# A nanobody against a bacterial MOSC domain-containing protein

A helical glutamine was the most distinctive residue of this site on the target, a bacterial MOSC domain-containing protein. The starting nanobody surrounded it with aromatic rings and hydrogen bonds. All the complexes described here were modelled, and the binding outcomes were predicted from them rather than measured.

Target sequence: MMEITATLRSVHTGNNEDYSKPPSPWIEVDLEGFPGDKHRGFQRTAQSWDSEPTGTPRRNERQWSGVSVEELETIRARLDLREPLTATTLGANICVEGIPHFSQLPRGTKLCFPSGAVLLVEENNPPCTWMADQIVAQHTTRSGKPVAGKMFPKYAMGLRGLVGVVDVPGAIQPDESLIVKLCAPTD

Starting nanobody: QVQLVESGGGLVQAGDSLRLACAASGITDDLNVMGWFRQAPGKEREYIARIYLFYLTTYYADSVKGRYTISRDNAKNTAYLQMNSLKPEDTANYYCAAPDPYGDLDDEEEYDYWGQGTQVTVSS

Computed backbone of the complex, before any changes:
């Protein structure tokens, strides 16, 4: 078991149509996820990319999404964005700092907070072209050229963060420490 | 520019094991993931597994889960595919691949660098 100490920089929740999630001063997470969030629940509806038939219920492995300060800065730099790329714009629930290669963390990794809350990593969160449209709408480039929105999926793959579930309820808030507990690789 | 070279293929009997290797060379500074695909005769190329290289996080296609293990030797810049309990339907050319830059890592279209392939034949 490997452990990393890191910092929770921001927490977010939202139900906006553009999927943006404004920051909150704290969030009390529970076994259904983040209160008031669009992706809350024990179940979700299967989509065309899921192995289950589209429209049927399946376990919700995406109760939260997270991004890291370091990976957001890499994407910002690759797209030449003037403004910071933020968890709000990407619709992420948490933004963390101090975890090397956050998006590469394995399934089963636990994010442990001082309150006793635990977020469990389920899988990598791939970027999509819809998110590129949101970035283009909200950003300019440092060079003055148009934002290269079509490159976002390529520049952000493996850097767009993670999704997971709430394993243990509790409060989480900005600027608190967290302990990342890595599971040994299965198989 | 990355070069990938597979090795370890061959003819084995059902139930046997094989270990394939994929050695990466060239400009590997941005190499963060390596994947394995296979192509059986008359079929499309099929994703098998991938390994992220920092935490050694692994993902597997359902068709091989529990029988195949992907790993990496950090000192040799080499990824391995351990194939156990081989069946005749595992007969295929096996390809190692890597993206540049990242893409959808289950999708072969997102892999930019490919090895030449190594044949695995499993007899009954």
């Amino acid at each position: 078991m490997m452990e990393i100490t890191a910092t929770l920089r921001s927490v977010h929740t939202g139900n906006n149509e553009d999927y943006s999630k404004p920051p909150s001063p704290w969030i009390e997470v529970d076994l259904e996820g983040f209160p008031g969030d669009k992706h809350r629940g024990f179940q979700r509806t299967a989509q065309s990319w899921d192995s289950e038939p589209t429209g049927t219920p399946r376990r919700n492995e995406r109760q939260w999404s997270g991004v890291s300060v370091e990976e957001l800065e890499t994407i910002r730099a690759r797209l030449d964005l003037r403004e910071p790329l933020t968890a709000t714009t990407l619709g992420a629930n948490i933004c963390v700092e101090g975890i090397p290669h956050f998006s590469q963390l394995p399934r089963g990794t636990k994010l442990c907070f001082p309150s006793g809350a635990v977020l469990l990593v389920e899988e990598n969160n791939p970027p999509c072209t819809w998110m590129a449209d949101q970035i283009v709408a909200q950003h300019t480039t440092r060079s003055g050229k148009p934002v290269a929105g079509k490159m976002f999926p390529k520049y952000a793959m493996g850097l767009r963060g993670l999704v997971g579930v709430v394993d243990v309820p509790g409060a989480i808030q900005p600027d608190e420490s967290l302990i990342v507990k890595l599971c040994a690789p299965t198989d | 520019q990355v070069q990938l070279v597979e090795s370890g293929g061959g003819l084995v009997q059902a139930g046997d094991s094989l270990r394939l290797a994929c050695a990466a060379s060239g400009i590997t500074d941005d190499l963060n993931v390596m994947g394995w695909f296979r192509q059986a005769p008359g079929k499309e190329r099929e994703y098998i597994a991938r390994i992220y290289l920092f935490y050694l996080t692994t993902y597997y296609a359902d068709s091989v889960k529990g029988r195949y293990t992907i790993s990496r030797d950090n000192a040799k810049n080499t990824a391995y595919l351990q194939m156990n309990s081989l069946k005749p339907e595992d007969t295929a050319n096996y390809y190692c691949a890597a993206p540049d830059p990242y893409g959808d890592l289950d999708d072969e279209e997102e892999y930019d660098y490919w090895g030449q392939g190594t044949q695995v034949t499993v007899s009954s």

Numbering runs sequentially along each chain and follows no antibody scheme. The glutamine, target Gln104, met the binder's CDR2 loop at Tyr52, Phe54, Tyr55 and Thr57. In CDR3, binder Pro101 rested on target Lys154, and binder Tyr102 covered target Met157, Gly158 and Leu159. Each variant was built from, and compared with, the best design up to that point, called the parent sequence.

## p.Tyr55Ser + p.Thr57Gly

Next to the parent sequence, the p.Tyr55Ser + p.Thr57Gly variant was predicted to bind worse. Binder Tyr55 had nestled among target Ile4, Pro100, His101, Gln104, Leu105 and Leu182, while binder Thr57 lay against target Pro106. The variant could not be placed reliably. Both changes removed packing surface, a likely cause, though their effects could not be separated.

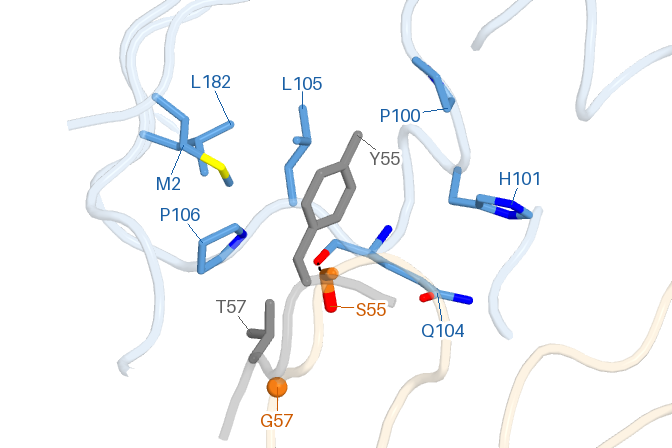
The p.Tyr55Ser + p.Thr57Gly changes, with old side chains gray, new ones orange, and target residues including Pro100, Gln104 and Pro106 blue. Dashes in these pictures mark polar contacts in a single prediction; the text follows the consensus of the predictions, so the two can differ.

## p.Pro99Asp + p.Pro101Tyr

After p.Pro99Asp + p.Pro101Tyr, the modelled binder held on about as tightly as the parent sequence, which was retained. Binder position 99 made no lasting contact in either form. Position 101 traded target Lys154 for Arg78 and Tyr155, while binder Tyr102 gained contact with target Gln104 and a backbone hydrogen bond to Gly158. These new contacts brought no net advantage.

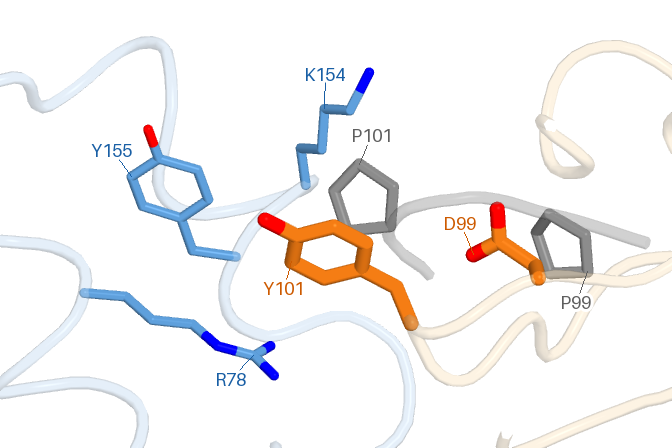
The p.Pro99Asp + p.Pro101Tyr changes with target Arg78, Lys154 and Tyr155.

## p.Thr57Leu

With p.Thr57Leu, the complex was expected to form less readily. Binder Thr57 had hydrogen-bonded to the backbone of target Gln104 and touched Pro106, and the variant found no dependable pose. Leucine is larger and has no hydroxyl, which suggested that this spot suited a small hydrogen-bonding side chain.

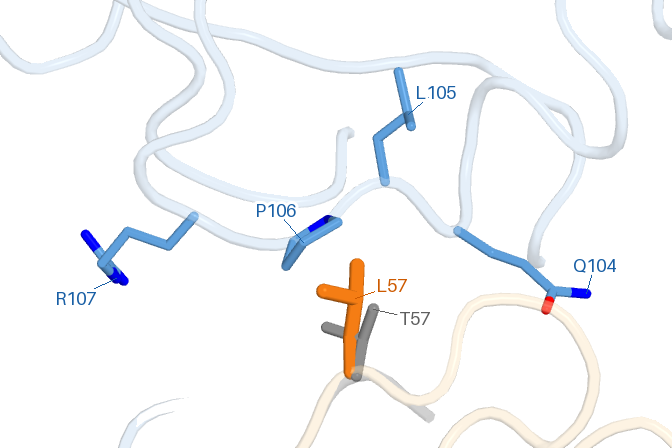
The p.Thr57Leu change laid onto the parent pose, beside target Gln104 and Pro106.

## p.Phe54Leu + p.Tyr55His

Compared with the parent sequence, p.Phe54Leu + p.Tyr55His gave weaker predicted binding. Binder Phe54 had leaned on target Pro100 and His101, with its backbone hydrogen-bonded to Gln104. No convincing arrangement emerged for the variant. Broad aromatic faces sit well against proline, and the smaller replacements may have covered it poorly.

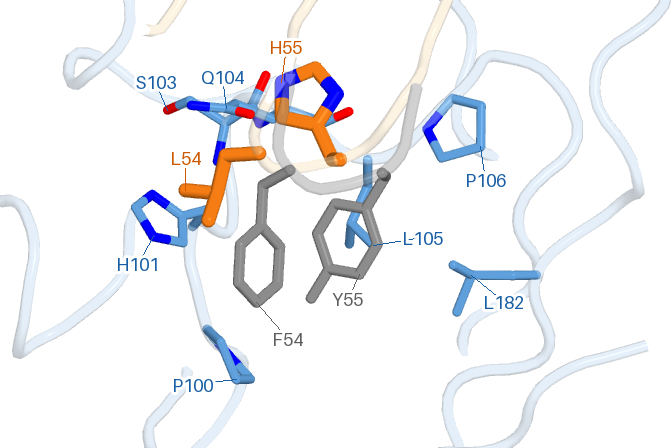
The p.Phe54Leu + p.Tyr55His changes laid onto the parent pose, near target Pro100, His101 and Gln104.

## p.Phe54Asp + p.Gly103Leu + p.Asp104Glu

After p.Phe54Asp + p.Gly103Leu + p.Asp104Glu, the computed grip was looser than that of the parent sequence. Binder Gly103 and Asp104 had only grazed target Met157, whereas Phe54 had covered target Pro100 and His101. Replacing that ring with a charge was a plausible cause, but so was stiffening CDR3 by removing glycine. The variant's pose was too uncertain to tell.

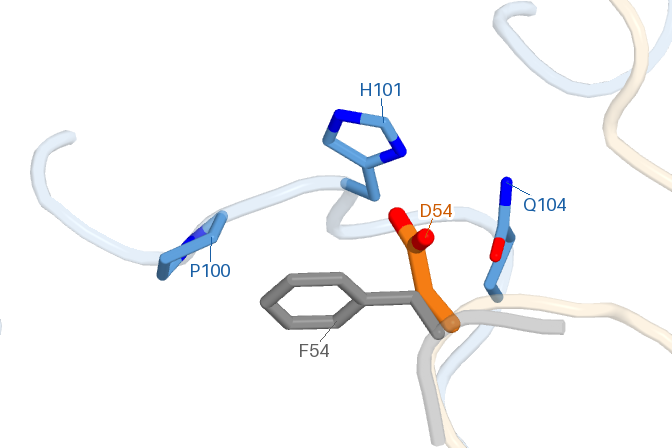
The p.Phe54Asp change with target Pro100, His101 and Gln104.

## p.Tyr55Gln

With p.Tyr55Gln alone, the complex was predicted to assemble less readily. Binder Tyr55 had combined extensive packing with a hydrogen bond to the backbone of target Pro100, and no reliable pose survived its replacement. Glutamine can donate hydrogen bonds, but probably lacked the reach and nonpolar surface to fit against target Leu105 and Leu182.

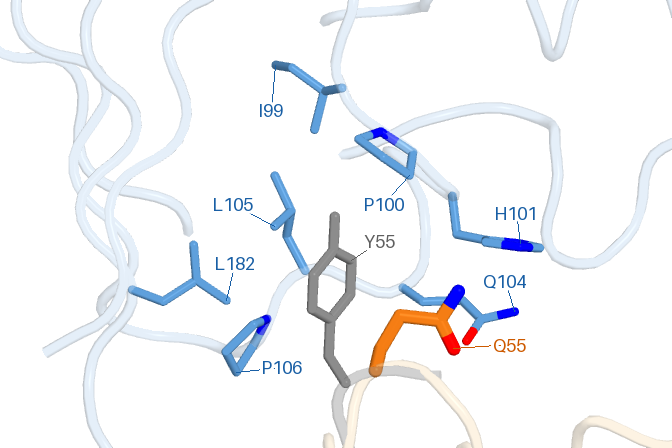
The p.Tyr55Gln change laid onto the parent pose, among target Pro100, Leu105 and Leu182.

## p.Tyr55Phe + p.Thr57Tyr

Beside the parent sequence, the p.Tyr55Phe + p.Thr57Tyr variant was computed to bind worse. Its placement was unresolved. Binder position 55 kept a ring but lost the hydroxyl suited to the backbone of target Pro100, while position 57 became much bulkier beside target Pro106. Either change could have been responsible.

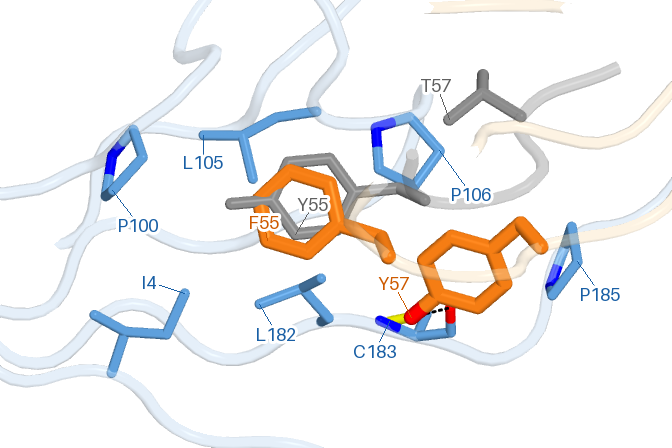
The p.Tyr55Phe + p.Thr57Tyr changes with target Pro100, Pro106 and Leu182.

## p.Phe54Val + p.Tyr55Thr + p.Thr57Asp

After p.Phe54Val + p.Tyr55Thr + p.Thr57Asp, the binder was expected to hold on more loosely than the parent sequence. No clear pose was found. The rings over target Pro100 and His101 were gone, and aspartate could not ordinarily donate threonine's hydrogen bond to the target Gln104 backbone, so several losses may have combined.

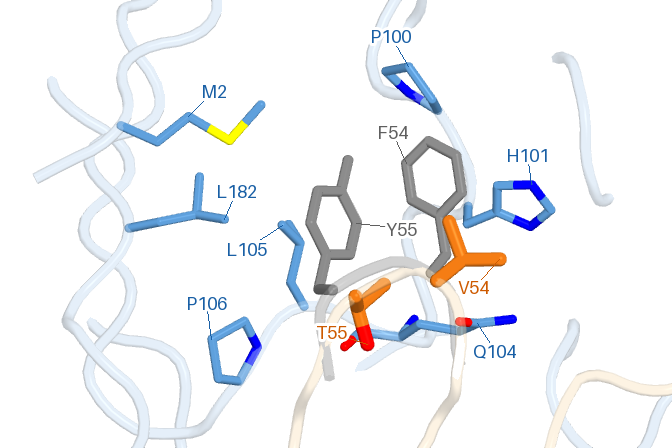
The p.Phe54Val + p.Tyr55Thr changes laid onto the parent pose, near target Pro100, His101 and Gln104.

## p.Asp104Thr

With p.Asp104Thr, the complex was predicted to form more readily, and this variant became the parent sequence. Binder position 104, in CDR3, only brushed target Met157 before and after, but binder Tyr102 gained contact with target Arg78. The direct contacts did not explain the gain. A neutral, branched side chain may have altered how the loop settled.

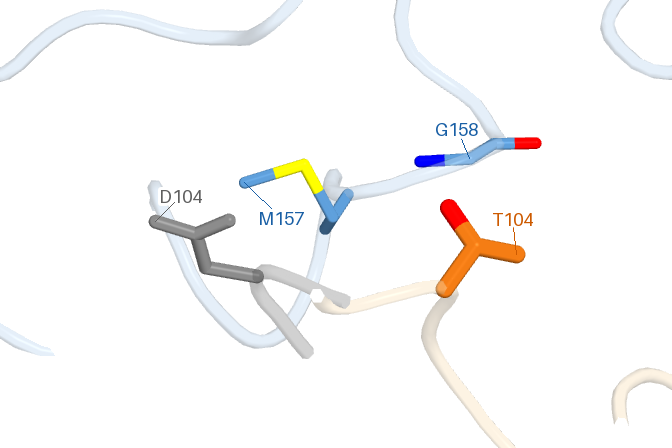
The p.Asp104Thr change near target Met157 and Gly158, with the old binder laid onto the new pose.

## p.Leu56Ala + p.Pro99Asp + p.Tyr102Trp

Next to the parent sequence, the p.Leu56Ala + p.Pro99Asp + p.Tyr102Trp variant was predicted to bind far better, and all three changes were carried forward. Binder Ala56 settled against target Pro185, which leucine had only skimmed. Binder Asp99 reached target Met157, and the larger ring at position 102 moved from target Arg78 to Thr74.

Elsewhere, binder framework residue Arg72 gained a salt bridge to target Asp187. Binder Pro101 met target Leu159 and formed a backbone hydrogen bond to Arg78. The fit apparently improved across both loops, but no single change could be credited, and p.Pro99Asp had earlier brought no gain in different company.

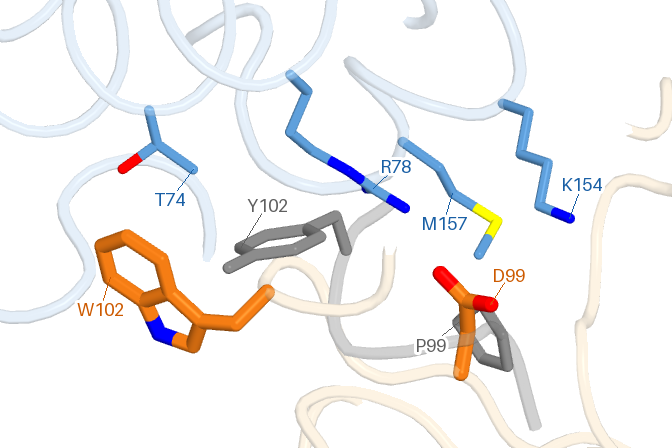
The p.Pro99Asp + p.Tyr102Trp changes near target Thr74, Arg78 and Met157, with the old binder laid onto the new pose.

## p.Leu105Ser + p.Glu110Leu

After p.Leu105Ser + p.Glu110Leu, the modelled binder held on more tightly than the parent sequence and took its place. Binder Leu105 had lightly touched target Lys154 and Tyr155, whereas Ser105 made a backbone hydrogen bond to that tyrosine. Binder Leu110 kept glutamate's contact with target Met157 and added Pro153 and Lys154. These gains apparently outweighed a lost salt bridge between binder Asp107 and target Lys154.

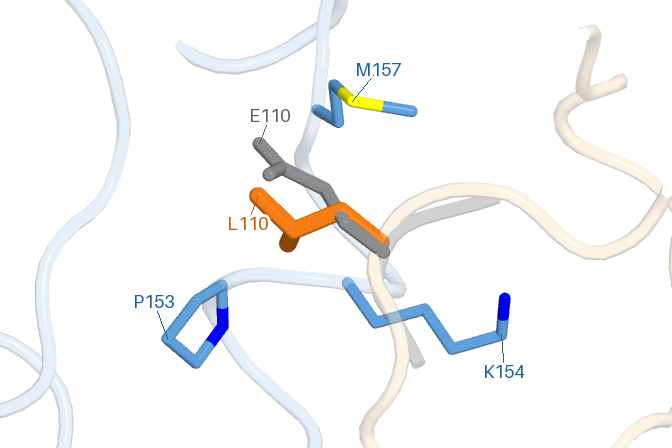
The p.Glu110Leu change with target Pro153, Lys154 and Met157.

## p.Pro101Asp

With p.Pro101Asp, the complex was expected to form far less readily. Binder Asp101 made a salt bridge to target Arg78, replacing proline's backbone hydrogen bond there and its contact with Leu159. The binder shifted, and its Tyr55 picked up target Met2 and Ile4. However, binder Arg50 and Phe54 lost their hydrogen bonds to target Asn124 and Gln104 respectively, and binder Tyr52 left target Gly158. Proline's rigidity may have supported an alignment worth more than the new charge pair.

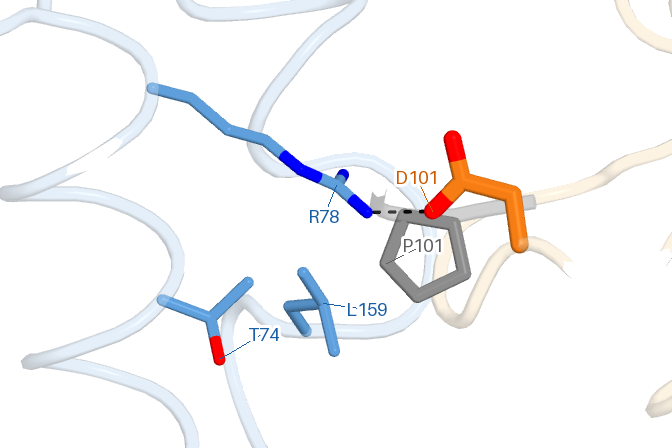
The p.Pro101Asp change with target Thr74, Arg78 and Leu159.

## p.Tyr55His

Against the parent sequence, the p.Tyr55His variant showed far worse computed binding. Binder Tyr55, still hydrogen-bonded to target Pro100, had by now also been touching Pro106 and Ala184. With histidine, the binder had no trustworthy placement. A smaller, more polar ring seemed unable to fill this largely nonpolar niche.

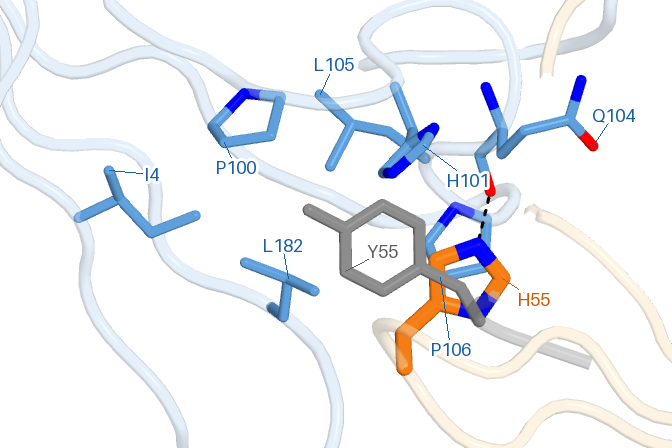
The p.Tyr55His change among target Pro100, Leu105, Pro106 and Leu182.

## p.Tyr55Arg + p.Thr57Asn + p.Gly103Val

After p.Tyr55Arg + p.Thr57Asn + p.Gly103Val, the predicted hold was far looser than that of the parent sequence. The old binder residues had hydrogen-bonded to target Pro100, Gln104 and Arg78 respectively, and the new contacts could not be established. A charge in the tyrosine's niche, altered geometry at position 57 and a restricted backbone at position 103 were all possible causes.

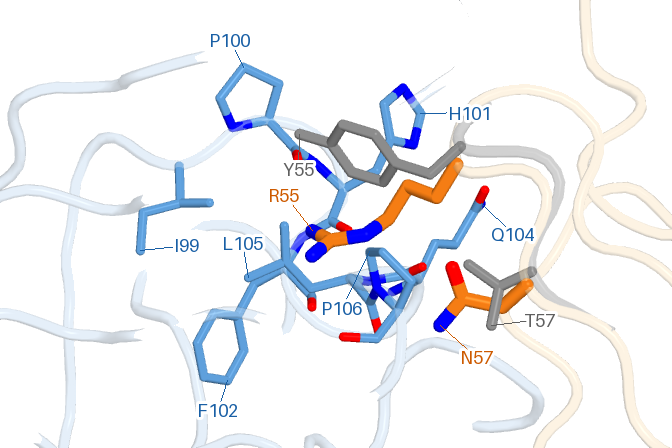
The p.Tyr55Arg + p.Thr57Asn changes laid onto the parent pose, near target Pro100, Gln104 and Pro106.

## p.Leu53Ile + p.Phe54Lys + p.Asp106Lys

With p.Leu53Ile + p.Phe54Lys + p.Asp106Lys, the modelled complex formed far less readily. Its geometry was uncertain. Binder Leu53 had scarcely reached target Gln104, and binder Asp106 had only skirted target Met151 and Tyr155. Suspicion therefore fell on losing the Phe54 ring from target Pro100 and His101, although the charge reversal could also have mattered.

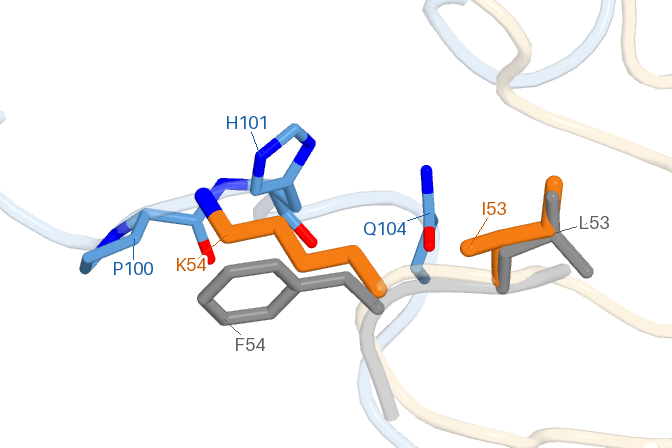
The p.Leu53Ile + p.Phe54Lys changes laid onto the parent pose, beside target Pro100, His101 and Gln104.

## p.Tyr52Ser

Relative to the parent sequence, the p.Tyr52Ser variant was predicted to bind far worse. Binder Tyr52 had spanned target Gln104 and Gly158, but serine reached only the glutamine. The pose moved, and binder Arg50 and Tyr59 both lost hold of target Asn124. The large ring probably braced the binder between separate stretches of the target.

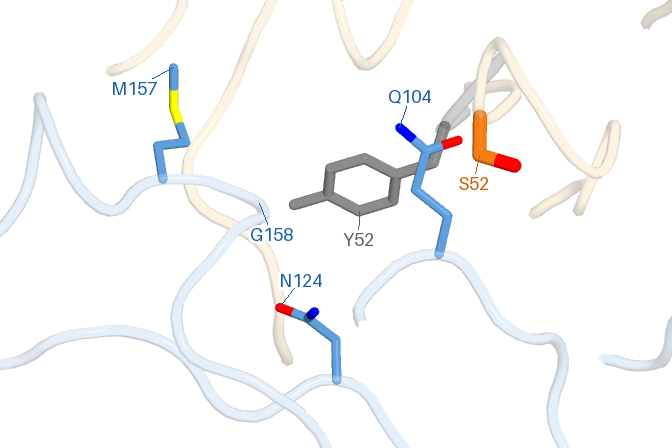
The p.Tyr52Ser change with target Gln104, Asn124 and Gly158.

## p.Phe54Asp + p.Tyr59Val

After p.Phe54Asp + p.Tyr59Val, the binder was expected to hold on far more loosely than the parent sequence. Binder Phe54 had covered target Pro100 and His101, while binder Tyr59 had lain along target Glu123 and Asn124, hydrogen-bonding to the latter's backbone. No credible pose remained, and either missing ring could have contributed.

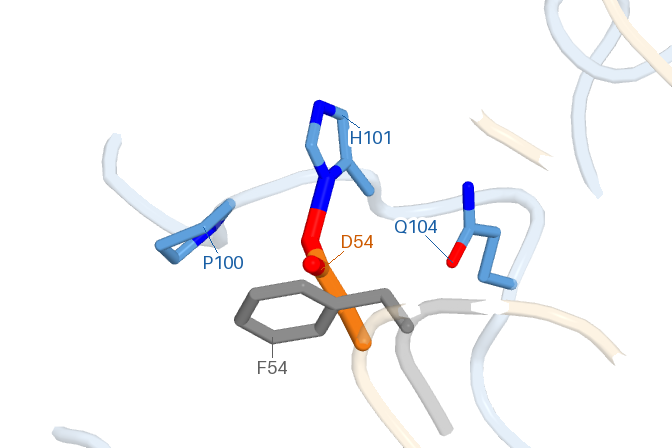
The p.Phe54Asp change beside target Pro100, His101 and Gln104.

## p.Leu110Glu

With p.Leu110Glu, the complex was predicted to form less readily. The restored binder glutamate touched target Met157 but not Pro153 or Lys154, and binder Arg50 lost its hydrogen bond to target Asn124. Because binder Ser105 stayed in place, this reversal isolated a contribution from Leu110. Leucine probably better suited the proline ring and lysine's hydrocarbon stem.

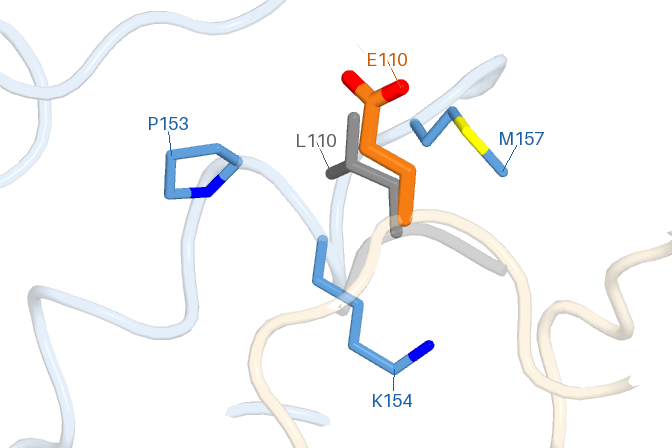
The p.Leu110Glu change with target Pro153, Lys154 and Met157.

## The best design and what the target favored

The best design carried p.Leu56Ala + p.Pro99Asp + p.Tyr102Trp + p.Asp104Thr + p.Leu105Ser + p.Glu110Leu. It was predicted to bind far better than the start, with a confidently modelled interface.

Final nanobody: QVQLVESGGGLVQAGDSLRLACAASGITDDLNVMGWFRQAPGKEREYIARIYLFYATTYYADSVKGRYTISRDNAKNTAYLQMNSLKPEDTANYYCAADDPWGTSDDEELYDYWGQGTQVTVSS

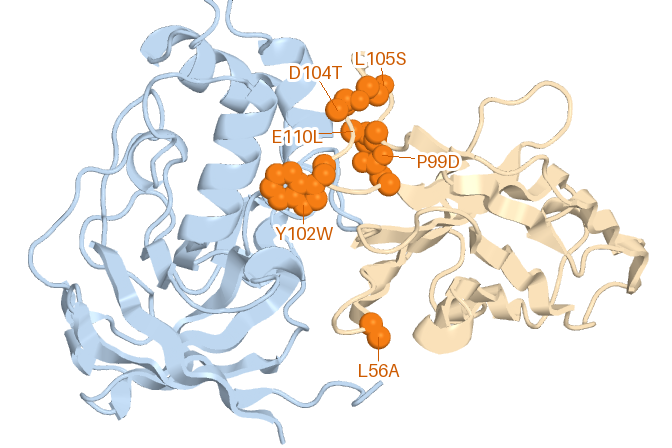
The whole final complex, with the target pale blue, the binder pale orange and side chains that differ from the start as orange spheres.

The predictions favored an aromatic CDR2 around target Gln104. Single changes supported binder Tyr52 as a likely brace, Tyr55 as a large hydrogen-bonding ring beside target Pro100, and Thr57 as a small polar partner for the target backbone. The case for binder Phe54 and Tyr59 was less direct, since neither was changed alone.

In CDR3, they favored proline at position 101, threonine over aspartate at 104, and a nonpolar leucine at 110 against target Pro153, Lys154 and Met157. Binder Ala56, Asp99, Trp102 and Ser105 were supported only in combination. In the final model, binder Asp99 and Asp112 also formed salt bridges with target Lys154.

The predictions disfavored smaller or charged replacements for the CDR2 rings, added bulk at binder position 57, and acidic residues at 101 or 110, even where a new salt bridge was on offer.